Mutations at a Nanobody Interface with a DUF4440 Domain Protein

The target is a DUF4440 domain-containing protein from Maricaulis, and its sequence is: MHPGTLMNALTALTLTATPAMAQETAVEAILQADRDFAAMAAETGPGPAFEAYMDDVDGRLIRGTADALVGSAEIRGAFDAWPEGILLHWEPLEGFASEGGDFGVTWGLWSLHPDGDRASAPAGRGTYVTVWRQDEAGNWRGLLDMGTNDPSYRPEAPEADSQSAPEDD
The binder is a nanobody of 118 residues, and its starting sequence is: QVQLVESGGGLVQPGGSLRLSCVDSRSISNYLFMNWYRQAPGKERELVAALFGSGKKKYADSVKGRFTISRDNAKNTVYLQMRDLKPEDTAVYYCNLIEDSTFIPTPWGQGTQVTVSS

Both chains are numbered sequentially from their first residue, so nanobody positions may differ from standard antibody numbering. Every structure and every change in binding described here is computed from models, and none has been measured.

The site on the target is built largely from loops. Its nonpolar part includes A81, W82, P83, I86, L112, P114 and A123, while R63, E84, D115 and R154 add charge around it. In the starting design, F33 in CDR1 and F52 in CDR2 cover much of the nonpolar surface. In CDR3, F103 lies against target W82 and W110, and I104 against R63 and L69. Each variant below is compared with the working design, meaning the best one so far, and replaces it only if it is predicted to bind better.

The first variant carries S101Q, in CDR3. Predicted binding is unchanged, so the working design stays as it is. S101 only grazes target G64; Q101 makes similarly light contact with R63, G64 and N149, while neighboring D100 gains a hydrogen bond to N149. The longer polar side chain probably stays too loosely engaged to matter.

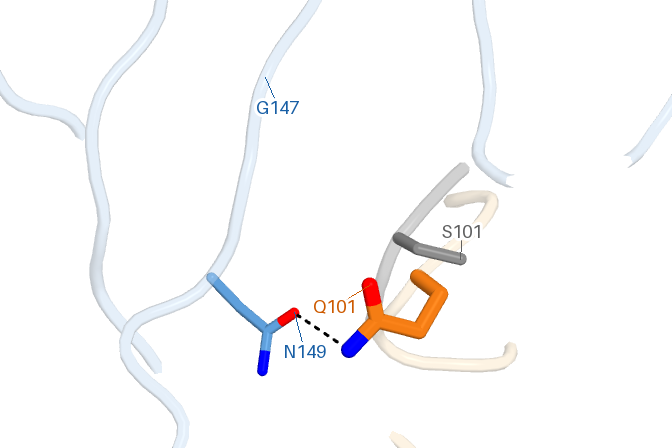
Close-up of S101Q near target residues G147 and N149, with the old side chain in gray, the new one in orange and the target in blue. Here and below, any dashes link polar atoms that lie close in one sampled model; a bond that most other predictions lack is treated as absent in the text.

F52W, in CDR2, is predicted to bind worse and is not kept. F52 sits against target I86, L112, P114 and A123, a thoroughly nonpolar patch. For W52 the model finds no dependable placement, so its contacts cannot be read. Tryptophan is also aromatic but larger, and its bulk may be hard to accommodate here.

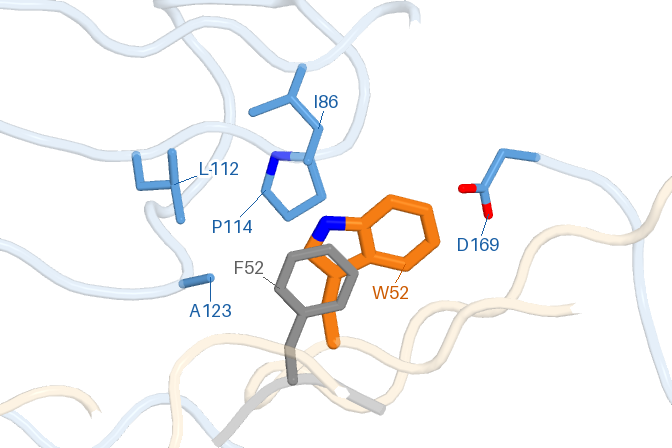
Close-up of F52W with target residues I86, L112, P114, A123 and D169.

The next variant combines N35H in CDR1, F52L in CDR2 and P105V in CDR3. By the model it is less likely to bind, and the working design stands. N35 lightly touches target A81 and P83, F52 fills the patch already described, and P105 rests on A78 and A81. The new pose is too uncertain to show what replaces these contacts. Leucine lacks the aromatic ring of F52, which may contribute, but the three mutations cannot be separated here.

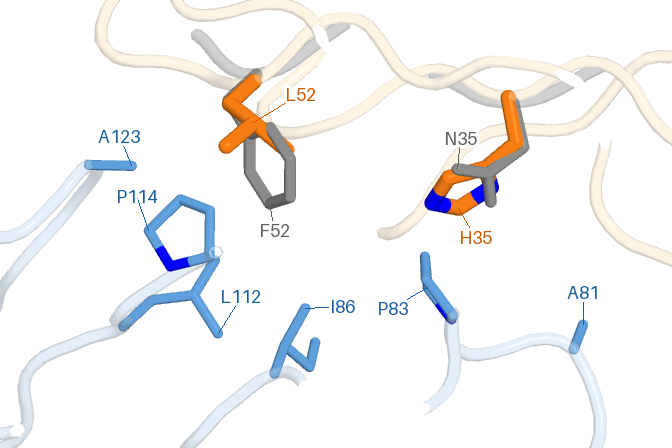
Close-up of F52L and N35H, laid onto the earlier design's pose, with target residues A81, P83, I86, L112, P114 and A123.

L32W and F33Y in CDR1 are joined by N96G in CDR3. This variant is predicted to bind worse, so it is set aside. F33 is the main contact of the three, lying against target W82, P83, I86 and L112; L32 brushes W110 and N96 brushes A81. Again the model gives no trustworthy pose. Y33 would bring a hydroxyl group to a nonpolar surface, a possible cost, though the blame cannot be assigned.

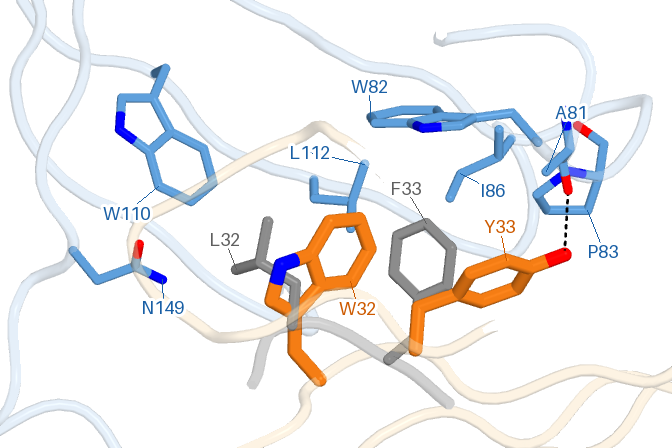
Close-up of F33Y and L32W with target residues A81, W82, P83, I86, W110, L112 and N149.

P105V now appears alone, and predicted binding is about the same; the working design does not change. V105 touches target A78 and A81 more lightly than P105 does, and the whole pose shifts. F103 leaves W110, while S101 moves against W110 and bonds to the backbone of G147, and N35 bonds to the backbone of A81. These gains may offset the losses. The result also suggests that P105V alone does not account for the weaker three-mutation variant.

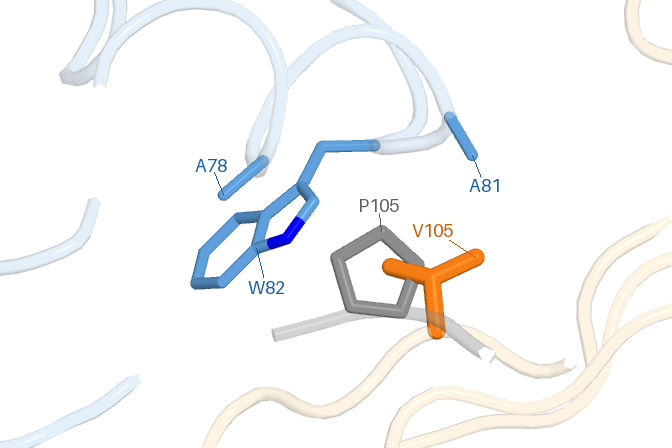
Close-up of P105V with target residues A78, A81 and W82.

F52H leaves predicted binding reduced, and F52 is retained. The histidine has no reliable modelled position, so only the original contacts, with target I86, L112, P114 and A123, are known. Histidine has a ring, but a smaller and more polar one, which is probably a poor match for this greasy patch.

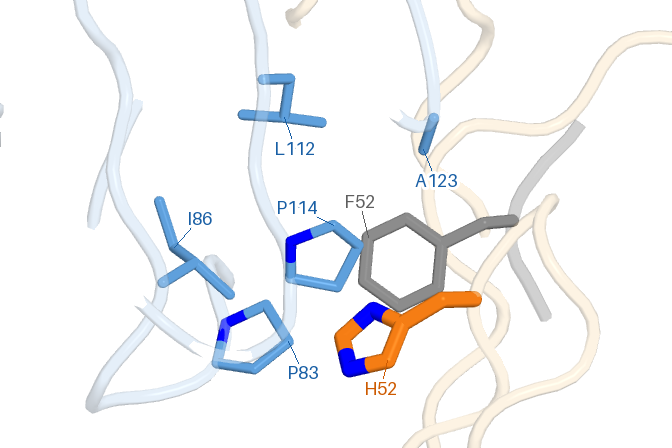
Close-up of F52H with target residues P83, I86, L112, P114 and A123.

S54T, in CDR2, is predicted to bind better, and it becomes part of the working design. S54 rests against target A123; T54 keeps that contact and adds P155. Threonine retains serine's hydroxyl and adds a methyl group, which likely supplies the extra nonpolar contact.

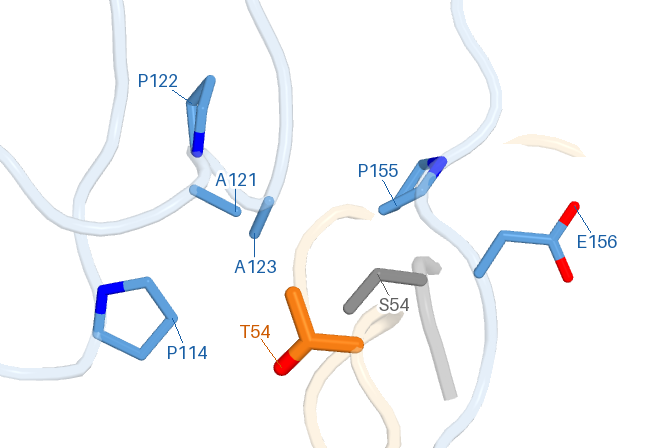
Close-up of S54T with target residues P114, A121, P122, A123, P155 and E156.

G53N in CDR2 and I104D in CDR3 come together. Predicted binding is improved, and both mutations are carried forward. G53 only grazes target P155, whereas N53 lies against A123 and P155 and hydrogen-bonds to the backbone of A123. I104 touches L61, R63 and L69; D104 gives up the two leucines but forms a salt bridge with R63. Elsewhere, binder R83 pairs with target D169 and D100 with R154, while L32, F103 and P105 each lose a contact. The new polar and charged pairings plausibly outweigh those losses, but the two mutations share the credit.

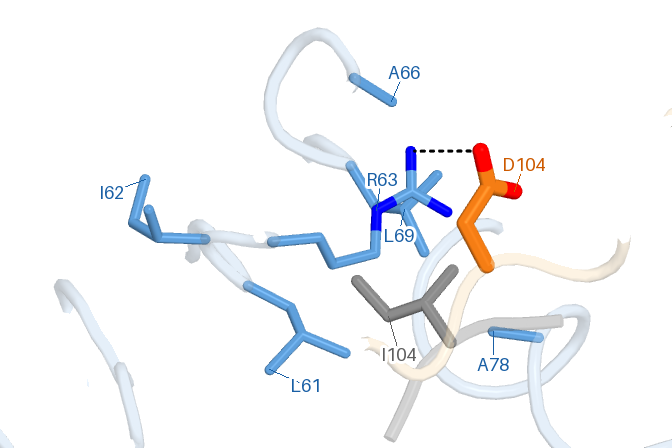
Close-up of I104D with target residues L61, I62, R63, A66, L69 and A78.

With F52M the variant is less likely to bind, by the model, and is dropped. The contacts do not explain this: F52 and M52 both lie against target P83, I86 and P114, and F33 even gains I86. Methionine is nonpolar but flexible and has no ring, so it may fill the same space less firmly.

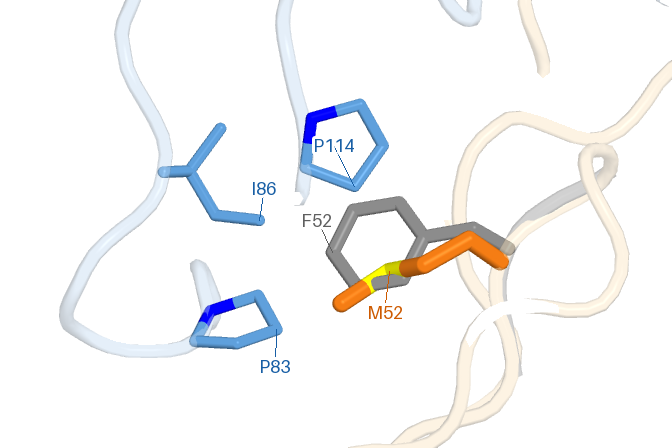
Close-up of F52M with target residues P83, I86 and P114.

S101E brings no real change in predicted binding, and the working design keeps S101. The serine lightly touches target G147 and N149; E101 touches only N149, just as lightly. The salt bridge between binder R83 and target D169 disappears. Since E101 finds no positively charged partner, its charge probably has little to act on.

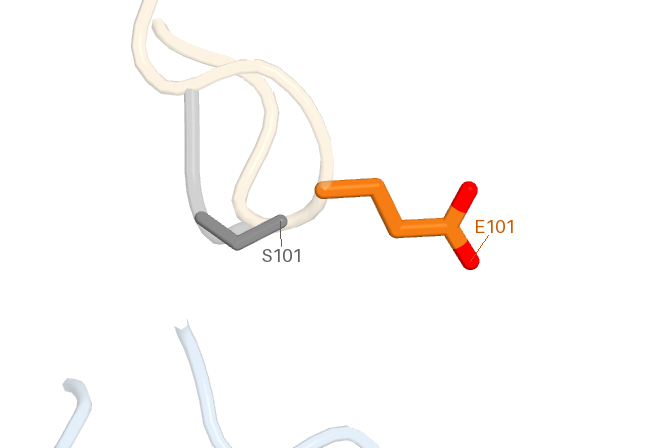
Close-up of S101E, with the old binder laid onto the new pose and no target residue close enough to be drawn.

The same S101E returns with N35V in CDR1 and F103M in CDR3. This variant is predicted to bind better and becomes the working design. V35 rests on target P83, which N35 only grazed, and M103 reaches both W82 and W110, where F103 met W82 alone. N96 now lies against A81 and I98 against W82, while D104 trades its salt bridge with R63 for a hydrogen bond to the backbone of G64. Added nonpolar contact likely helps. Because S101E alone made no difference, the gain more probably comes from N35V, F103M or the combination.

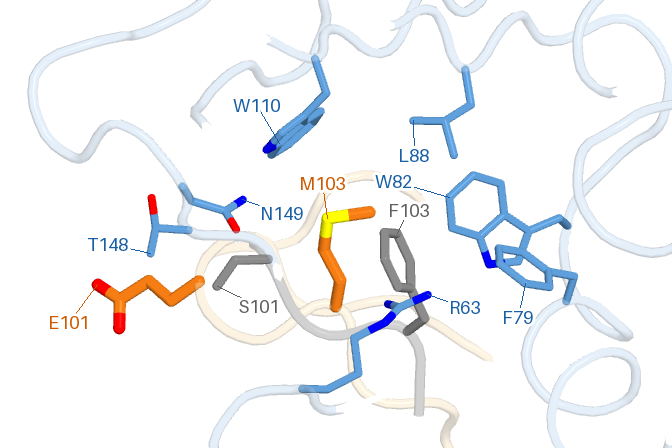
Close-up of F103M and S101E with target residues R63, F79, W82, L88, W110, T148 and N149.

L32N in CDR1 and T54P in CDR2 are tested as a pair. The variant is predicted to bind far worse, so neither is kept. N32 holds target L112 but loses A123; P54 holds P155 but also loses A123, and N53 drops its hydrogen bond to the A123 backbone. D104 regains its salt bridge with R63, evidently without compensating. The weakened grip around A123 is a plausible cause, shared between the two mutations.

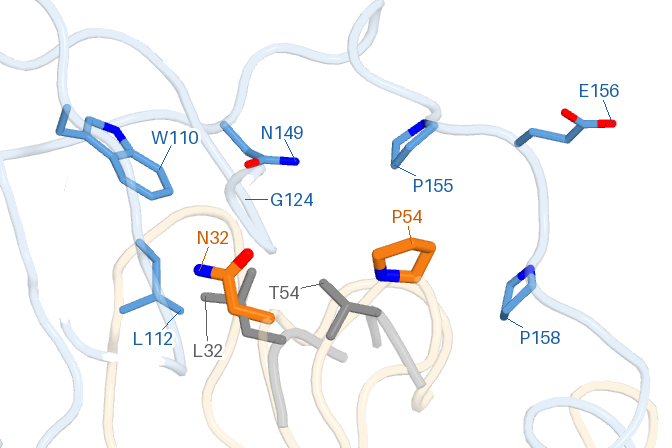
Close-up of T54P and L32N with target residues W110, L112, G124, N149, P155, E156 and P158.

K56Y, in CDR2, is predicted to bind better and joins the working design. K56 lies against target P114 and D115 and forms a salt bridge with D115. Y56 gives up that charge pairing but still covers both residues, while F33 gains A81 and K58 loses a hydrogen bond to the P114 backbone. An aromatic ring beside a proline may be worth more here than the exposed charge pair.

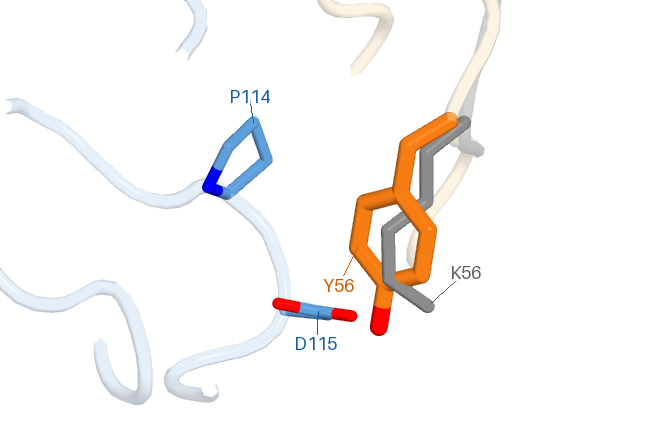
Close-up of K56Y with target residues P114 and D115.

Three CDR3 mutations, N96F, T102L and D104Q, make up the next variant. Predicted binding is much reduced, and the working design is unaltered. F96 loses N96's contact with target A81, and L102 touches G64 only lightly. D104 bonds to the backbone of G64 and T65; Q104 bonds to R63 instead. Y37 also loses a bond to the W82 backbone. Replacing a negative charge near R63 with a neutral group may hurt, but the mutations are not separated.

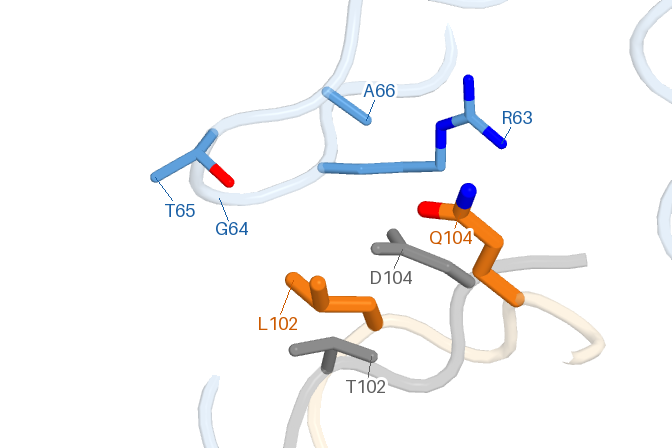
Close-up of D104Q and T102L with target residues R63, G64, T65 and A66.

N96H, D100W and E101R, also in CDR3, give a variant that is far less likely to bind, by the model, and it is rejected. H96 keeps N96's contact with target A81, and R101 touches N149 as lightly as E101 did. D100 bonds to N149 through both its backbone and its side chain, whereas W100 has no lasting target contact. Losing those polar bonds to a bulky nonpolar group is a likely factor, though not an isolated one.

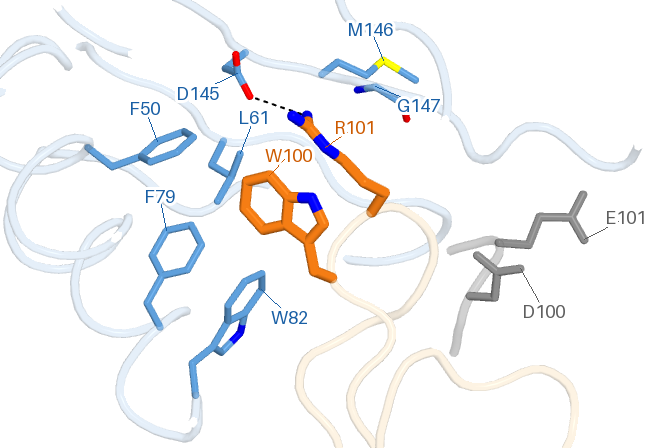
Close-up of D100W and E101R, with the old binder laid onto the new pose, and target residues F50, L61, F79, W82, D145, M146 and G147.

F33M in CDR1, Y56N in CDR2 and M103S in CDR3 are combined. The variant is predicted to bind far worse and is not adopted. M33 keeps target W82 and P83 but loses A81; N56 keeps P114 but loses D115; S103 leaves both tryptophans, W82 and W110, for light contact with R63 and G64. The pose shifts, and V35 and N96 lose their contacts too. All three replacements shrink or remove nonpolar or aromatic surface, which probably matters jointly.

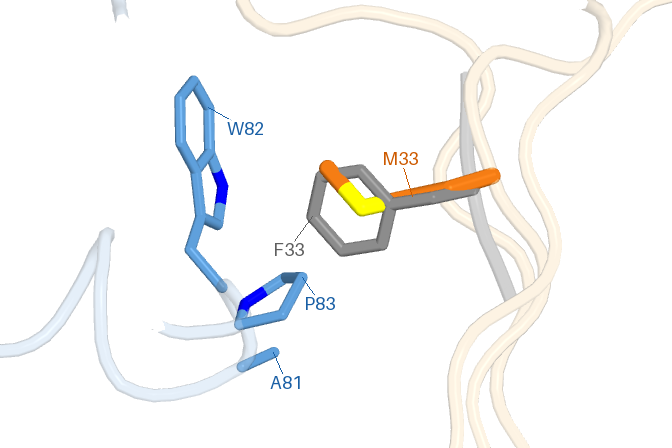
Close-up of F33M with target residues A81, W82 and P83.

The overall best is therefore the working design reached with K56Y. It differs from the start by N35V, G53N, S54T, K56Y, S101E, F103M and I104D, and is predicted to bind far better than the starting design. Its sequence is: QVQLVESGGGLVQPGGSLRLSCVDSRSISNYLFMVWYRQAPGKERELVAALFNTGYKKYADSVKGRFTISRDNAKNTVYLQMRDLKPEDTAVYYCNLIEDETMDPTPWGQGTQVTVSS

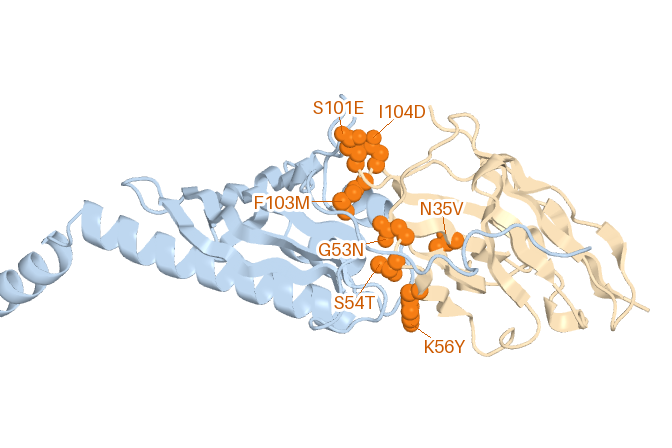
The whole final complex, with the target in pale blue, the binder in pale orange and the side chains that differ from the start as orange spheres.

For this target, the predictions favor a nonpolar core with polar contacts around it. The clearest requirement is phenylalanine at binder position 52, against target P83, I86 and P114: tryptophan, histidine and methionine each do worse alone, and leucine does worse in company. Position 54 favors threonine, small but able to reach A123 and P155, and position 56 favors tyrosine over lysine beside P114 and D115. Valine at 35 and methionine at 103 suit P83 and the W82 and W110 pair, though their benefit is seen only together. N53 and D104 likewise arrived as a pair, offering polar contacts near A123 and around R63 to T65.

Other positions call for caution. L32, F33, N96, D100 and T102 are best left alone, since every variant changing them is predicted to bind worse, but always with other mutations present. Position 101 tolerates glutamine or glutamate, and 105 tolerates valine, without clear gain. What to avoid, then, is disturbing F52, trimming the nonpolar surface facing W82 and P83, or giving up the polar contacts to N149 and the A123 backbone.